# Fitting a helical minibinder to a DUF3024 protein

This site asks a binder to handle several kinds of chemistry at once. The target, a DUF3024 domain-containing protein from Pseudomonadota, offers charged side chains on its strands, a tryptophan and prolines in its loops, and polar backbone groups at its C-terminus. The problem is to cover the greasy surfaces without stranding polar groups away from water.

Target: MAFSVLELKRWERDLDAFLARRRPPPSIRNELDVGYRIDKQSIEIVEIRPDWHDPGTMHERPFARITYVRSGSYWKLYWMRASLKWHSYEPQATTRHLSEALDAIDRDDYCCFFG

Starting binder, 76 residues: FLEEIRRNAEHGRRVLREAIRDRASAAALQNIYWRAQSNLRLLQYYVGNVEADPEVAEVADLIRRIQATIKRLLGE

Folding the sequences together gives this model.
Amino acid sequence: MAFSVLELKRWERDLDAFLARRRPPPSIRNELDVGYRIDKQSIEIVEIRPDWHDPGTMHERPFARITYVRSGSYWKLYWMRASLKWHSYEPQATTRHLSEALDAIDRDDYCCFFG
Amino acid sequence: FLEEIRRNAEHGRRVLREAIRDRASAAALQNIYWRAQSNLRLLQYYVGNVEADPEVAEVADLIRRIQATIKRLLGE
């Protein structure tokens, strides 16, 4: 099930605040940027940079995934391991609010997201 | 700021060592390379002359060694 328009507006507010903290300066965003994309009931945080094989094309590489569980009104937080597979972020696997998951990503206590 | 980049670089070195031990794919090695590059680019932007301060230069060298190792493994 996709997010409603009202839900998207709420999530975008939290996501914009996170991006304000984590996006690199505008002058280098053609080399390195941070964004997000929404996939049904999941939000992926992505690194944006020129493609390895075709530098004229920008590539999105997800490094965090935050999935909403409607039945319990909570979020599950995942990180991408070196194997390129999603793994539960054990230090804080679930949060009540999206902002709490984004704060955990920003702190990155174990270098799982930016390391 | 420098502490964050240093932690990320040290983590990257550990991840690279494990990837070599486990004979990780080219895609996995490229991902490690790009994480290293992201940290290096931020360091260069915020510090400017990374060679002027020995502590900063040490972190930049660590990241560059990670990248050089990966390039060698990929045959580049």
């Amino acid at each position: 099930m996709a997010f409603s328009v009202l839900e998207l507006k709420r999530w975008e507010r939290d996501l914009d605040a996170f991006l304000a903290r984590r996006r690199p300066p505008p002058s280098i965003r053609n080399e390195l940027d941070v964004g997000y994309r929404i996939d049904k009931q999941s939000i992926e945080i992505v690194e944006i940079r020129p493609d390895w094989h075709d530098p004229g094309t920008m590539h999105e590489r997800p490094f965090a995934r935050i999935t909403y569980v409607r039945s319990g009104s909570y979020w599950k937080l995942y990180w991408m391991r070196a194997s390129l597979k999603w793994h539960s972020y054990e230090p804080q696997a679930t949060t009540r609010h999206l902002s709490e998951a984004l704060d955990a990503i920003d702190r990155d206590d174990y270098c799982c997201f930016f390391g | 700021f420098l502490e964050e980049i240093r932690r990320n670089a040290e983590h990257g070195r550990r991840v690279l060592r494990e990837a070599i031990r486990d004979r990780a794919s080219a895609a996995a090695l490229q991902n490690i390379y790009w994480r290293a590059q992201s940290n290096l680019r931020l360091l260069q932007y915020y510090v400017g002359n990374v060679e002027a301060d020995p502590e900063v230069a040490e972190v930049a060298d660590l990241i560059r060694r990670i990248q050089a190792t990966i390039k060698r493994l990929l045959g580049e």

Every structure here is predicted, and every verdict on binding is computed from those models rather than measured. Each variant is built on the working design, meaning the best so far, and compared with it. Substitutions are always in the binder, and target residues are identified as such.

## E4L, N8E and S38T

In helix 1, E4 forms a salt bridge with target R22, and N8 rests against target F114 and G115. In helix 2, S38 touches target L32 and hydrogen-bonds to target E47 and R49.

Relative to the working design, the trio makes the predicted interaction much weaker. No reliable bound arrangement emerges. The added charge at 8 or branching at 38 may fit poorly, but their effects cannot be separated.

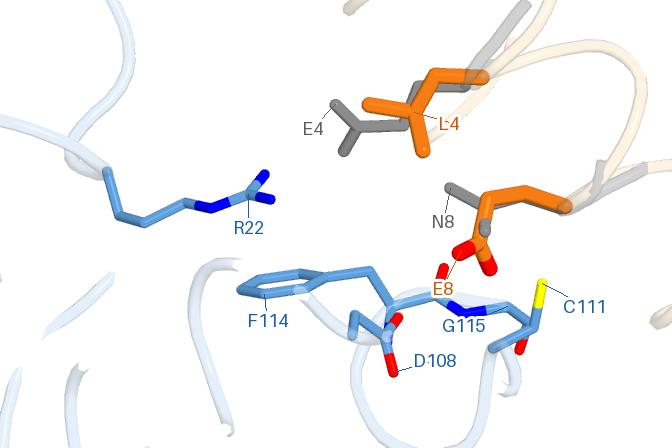
N8E and E4L laid onto the earlier pose near target R22, F114 and G115, with old side chains gray, new ones orange and target residues blue. Only one of the repeated predictions is pictured each time, with dashes for its possible hydrogen bonds; some don't hold up in repeat predictions, and the text doesn't count them.

## R35E, Y45Q and L74F

R35 pairs with target E47, hydrogen-bonds to the target's F113 backbone and lies against its F114 and G115. Y45 covers target P25 and I28, while L74, in helix 3, meets target W52.

It would seem that these substitutions leave expected affinity far lower. The binder cannot be placed with confidence. Reversing a charge beside target E47 is a plausible cause, though the other changes may contribute.

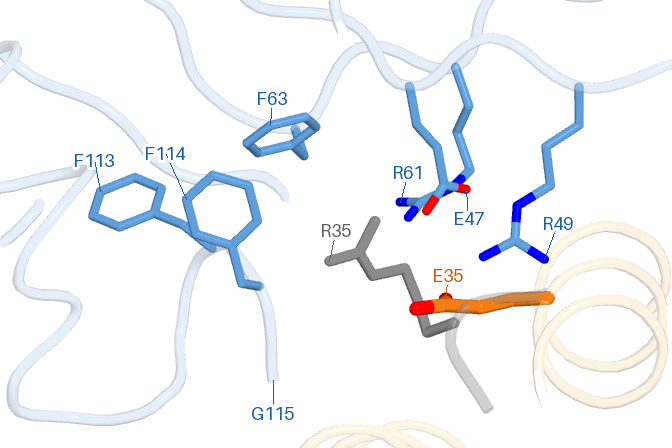
R35E near target E47, R49, R61 and F113 to G115.

## R35F, Q37Y and S38E

R35 and S38 both bond to target E47, while Q37, between them on helix 2, only grazes target R49.

Placed in the working design, this set shifts modelled binding sharply for the worse, leaving no trustworthy pose. Removing both partners of target E47 while bringing an acid close probably disrupts the polar network.

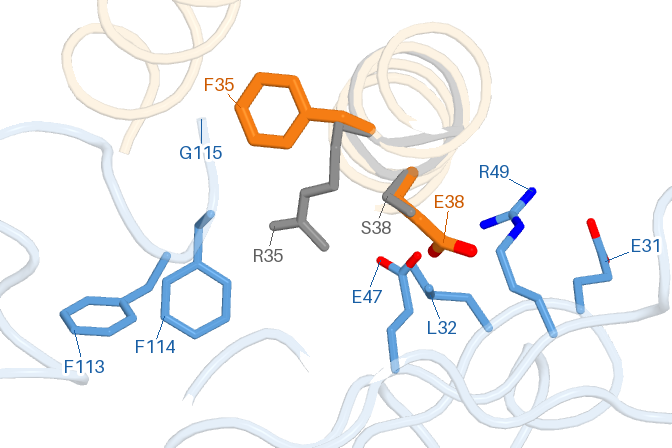
R35F and S38E laid onto the earlier pose near target L32, E47, R49 and F114.

## N8Y and E76Y

N8 sits against target F114 and G115. E76, the binder's last residue, brushes target W52.

The pair makes the predicted interaction weaker than the working design's. Y8 keeps the old neighbours, reaches target C111 and hydrogen-bonds to target D108, while Y76 finds no lasting partner. These added contacts do not explain the decline.

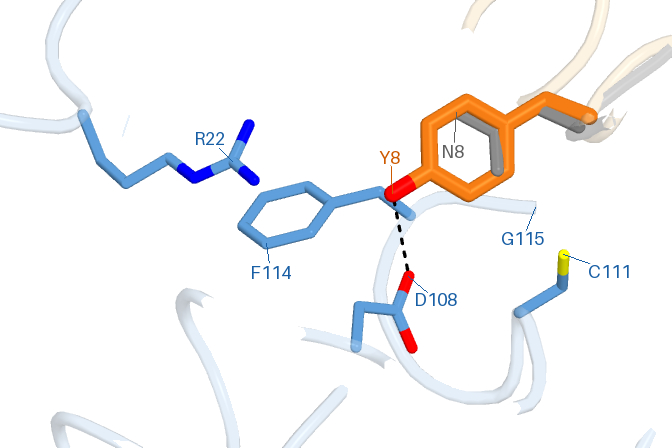
N8Y near target D108, C111, F114 and G115.

## L42F

L42, on helix 2, makes a hydrophobic contact with target L32.

Phenylalanine appears to leave computed affinity lower. F42 retains that contact and adds target P24, but binder Y46 loses target P25. The larger ring may gain its contact at a neighbour's expense.

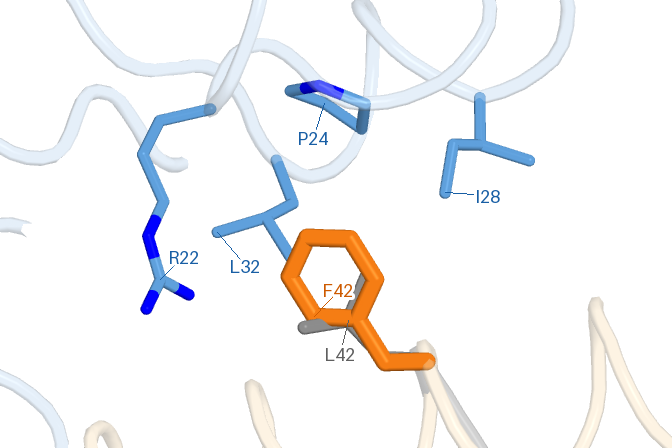
L42F near target P24, I28 and L32.

## E4D and Y45F

E4 supplies the salt bridge to target R22, and Y45 lies over target P25 and I28.

Together, the substitutions leave predicted binding about where it was, and neither is kept. The shorter D4 loses steady contact, while F45 preserves the packing. This suggests that neither the salt bridge nor the tyrosine hydroxyl is essential.

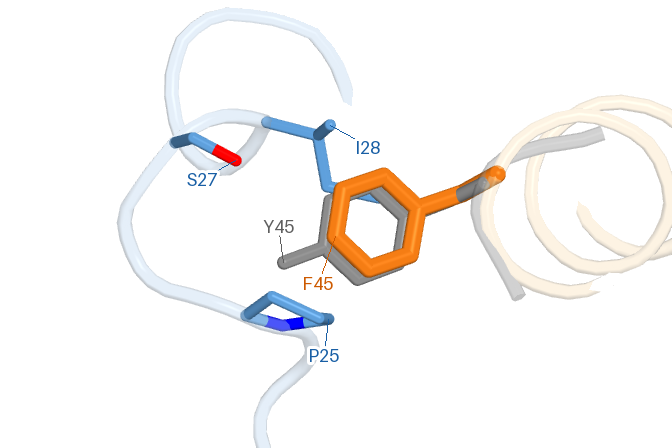
Y45F near target P25, S27 and I28.

## Y33V

Y33, on helix 2, rests against target W52.

Relative to the working design, valine weakens the modelled interaction. V33 has no steady partner, and binder Q30, W34 and L74 also lose target W52, although new contacts appear elsewhere. The tyrosine ring probably helps seat that tryptophan among the other side chains.

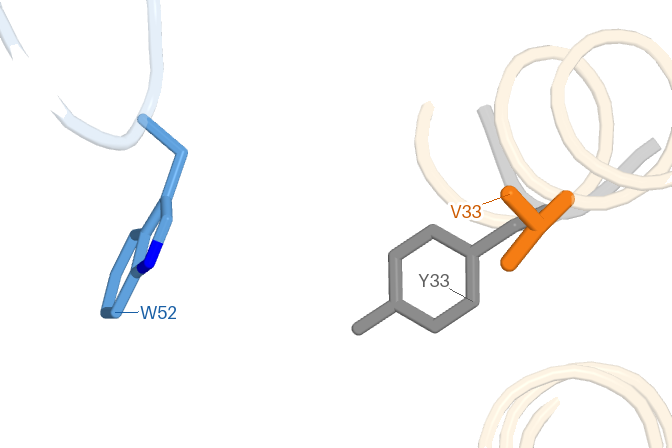
Y33V beside target W52.

## R7M

R7, on helix 1, only skims target D108, D109 and C111.

It would seem that methionine leaves expected affinity essentially unchanged, so R7 stays. M7 settles against target C111, perhaps trading attraction to the nearby acids for a little hydrophobic packing.

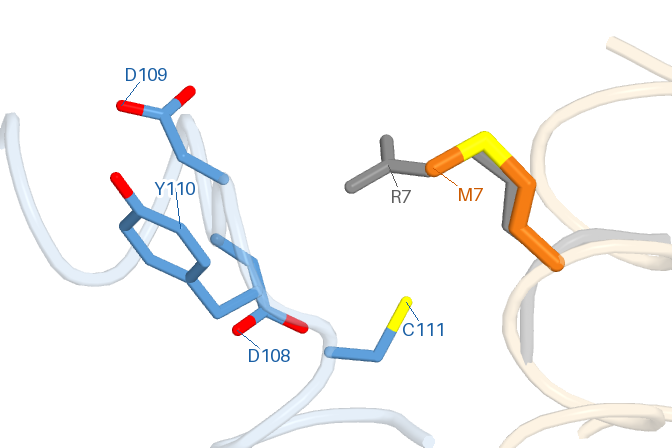
R7M near target D108 to C111.

## H11N

H11, one helical turn along, also lies against target C111.

Placed in the working design, asparagine leaves computed binding about the same and is not adopted. N11 keeps the contact and hydrogen-bonds to that cysteine's backbone. The bond may merely repay the cost of shedding water.

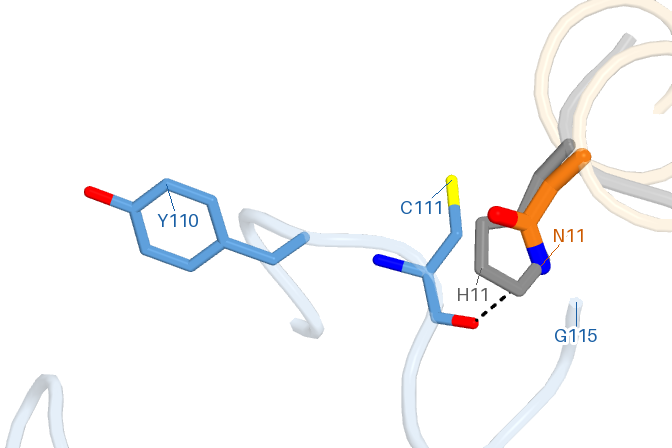
H11N near target Y110, C111 and G115.

## N8T

N8 meets the target's last two residues, F114 and G115.

This single substitution makes the predicted interaction much weaker, and no dependable pose remains. Threonine lacks the amide and branches next to the backbone, so it may spoil the local fit or strain helix 1.

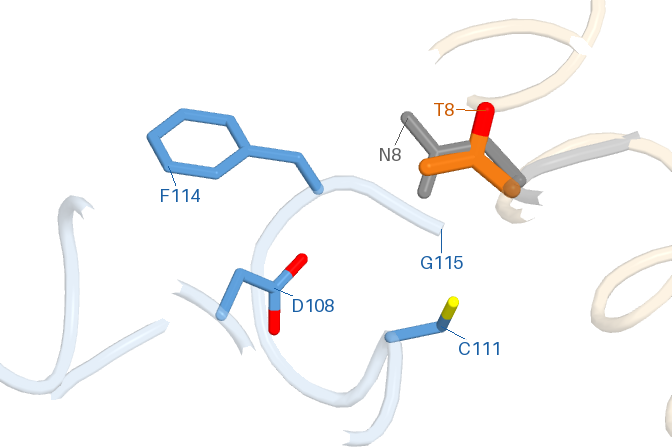
N8T near target D108, C111, F114 and G115.

## Q30R and Y45H

These sit toward opposite ends of helix 2, with Q30 against target W52 and Y45 against target P25 and I28.

The pair appears to leave predicted affinity higher, and both enter the working design. R30 and H45 keep the same partners, and binder K71 now reaches target W52. Arginine can interact favorably with an aromatic face, and histidine still offers a flat ring, but neither can be credited alone.

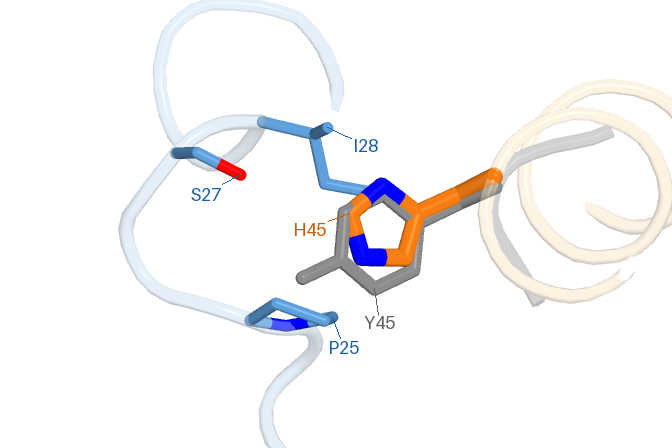
Y45H near target P25, S27 and I28.

## Y33A

Y33 touches target W52, now alongside binder R30 and K71.

In the updated working design, alanine shifts modelled binding very unfavorably. A33 makes no stable contact and the binder moves, with its N8 now hydrogen-bonding to target E47 and R49. As with valine, losing the ring seems to remove a support for the wider interface.

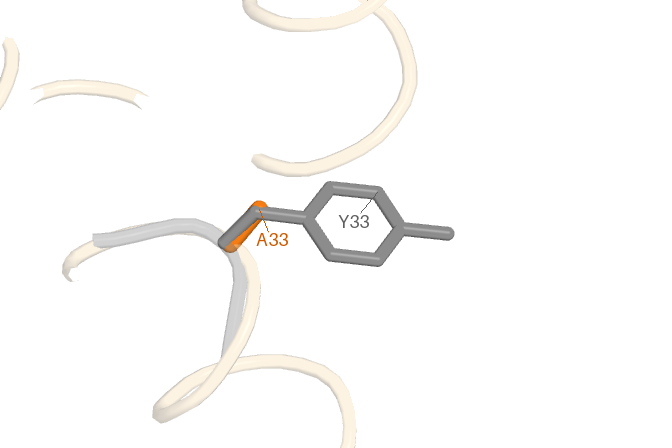
Y33A with the old binder laid onto the new pose and no target residue close enough to draw.

## W34N

W34, on helix 2, lies against target R49 and W52.

Relative to the working design, asparagine makes the predicted interaction stronger, and it is carried forward. N34 keeps both neighbours, while binder N8 gains a hydrogen bond to the target's F114 backbone. A compact amide may suit this partly charged spot and let the binder seat better.

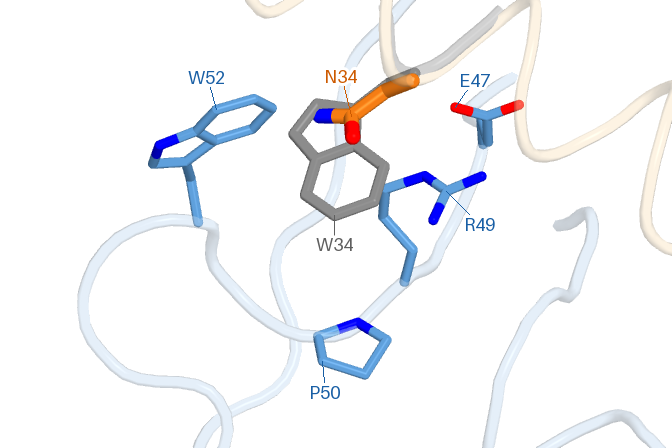
W34N near target E47, R49, P50 and W52.

## S38W and E76I

S38 touches target L32 and bonds to target E47 and R49. E76 makes only glancing contact with target W52.

It would seem that the pair leaves computed affinity far lower. W38 contacts target L32, V34, E47 and F114 but loses serine's hydrogen bonds, while I76 remains marginal. Bulk within the polar network is the likelier cause, though it is not tested alone.

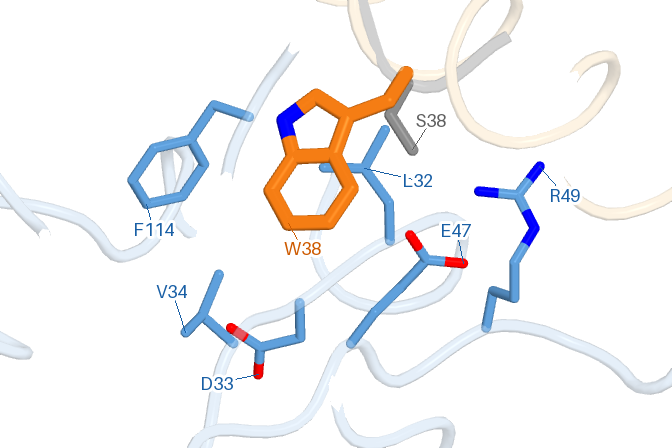
S38W near target L32, V34, E47, R49 and F114.

## A28M and N34E

A28, early in helix 2, just reaches target A82 and L84. N34 sits against target R49 and W52.

Placed in the working design, these shift predicted binding strongly for the worse, with no credible pose. Glutamate might be repelled by nearby target E47, or methionine might crowd the interface edge.

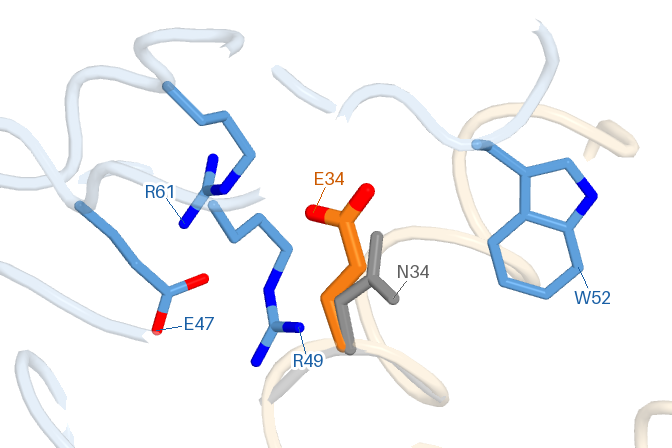
N34E laid onto the earlier pose near target E47, R49, W52 and R61.

## E4I, G12I and N31F

In helix 1, E4 pairs with target R22, and G12 has no steady partner. In helix 2, N31 hydrogen-bonds to target R61 and touches target L84.

The trio makes the modelled interaction stronger than the working design's, and all three are kept. I4 gives up the salt bridge, I12 reaches target G115, and F31 lies against target R61, M80, A82 and L84. Binder N8 loses target F114, but binder R35 is no longer close to the like charge of target R61. Better hydrophobic coverage may help, as may replacing a helical glycine, although the individual contributions are unknown.

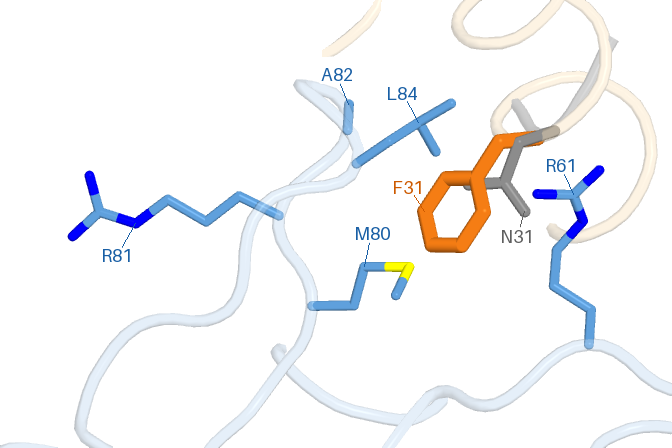
N31F near target R61, M80, A82 and L84.

## N8I and A28M

N8 now touches only target G115, and A28 still grazes target A82 and L84.

These appear to leave expected affinity far lower, and the binder has no reliable placement. Isoleucine branches like threonine and may share its problem at position 8. However, A28M also appears in an earlier steep loss, so either could be responsible.

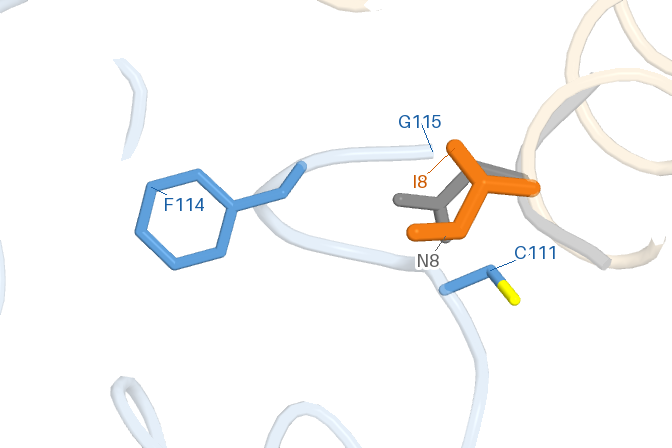
N8I laid onto the earlier pose near target C111, F114 and G115.

## What this target wants from a binder

The best design carries E4I, G12I, Q30R, N31F, W34N and Y45H. It is predicted to bind far better than the start, with a confidently modelled interface.

Final binder: FLEIIRRNAEHIRRVLREAIRDRASAAALRFIYNRAQSNLRLLQHYVGNVEADPEVAEVADLIRRIQATIKRLLGE

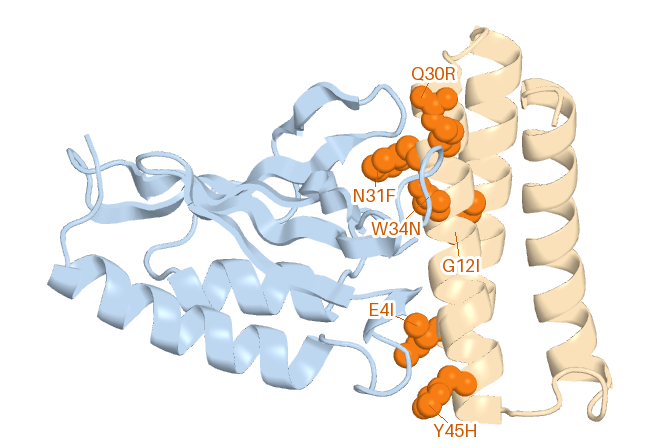
The final complex, with the target pale blue, the binder pale orange and side chains that differ from the start as orange spheres.

The predictions favor a polar centre on helix 2. A small S38 hydrogen-bonds to target E47 and R49, a compact N34 bonds to target R49, and R35 and N39 engage the target's C-terminal backbone.

Around that centre, they favor well-fitted packing. Y33 has the clearest support, meeting target W52 together with binder R30, K71 and L74. Leucine does better than phenylalanine at 42. F31 against the patch around target M80, H45 against target P25 and I28, and I12 against target G115 all belong to favorable combinations, though none is tested alone. On helix 1, asparagine remains the preferred residue at 8, while positions 4, 7 and 11 tolerate some change.

The predictions argue against shrinking Y33 or placing a β-branched residue at 8. With less certainty, because the changes come in groups, they also disfavor replacing R35, enlarging S38, putting an acid at 34 or using methionine at 28. Extra contacts alone are a poor guide here: the favored designs add packing while preserving the polar centre and the cluster around target W52.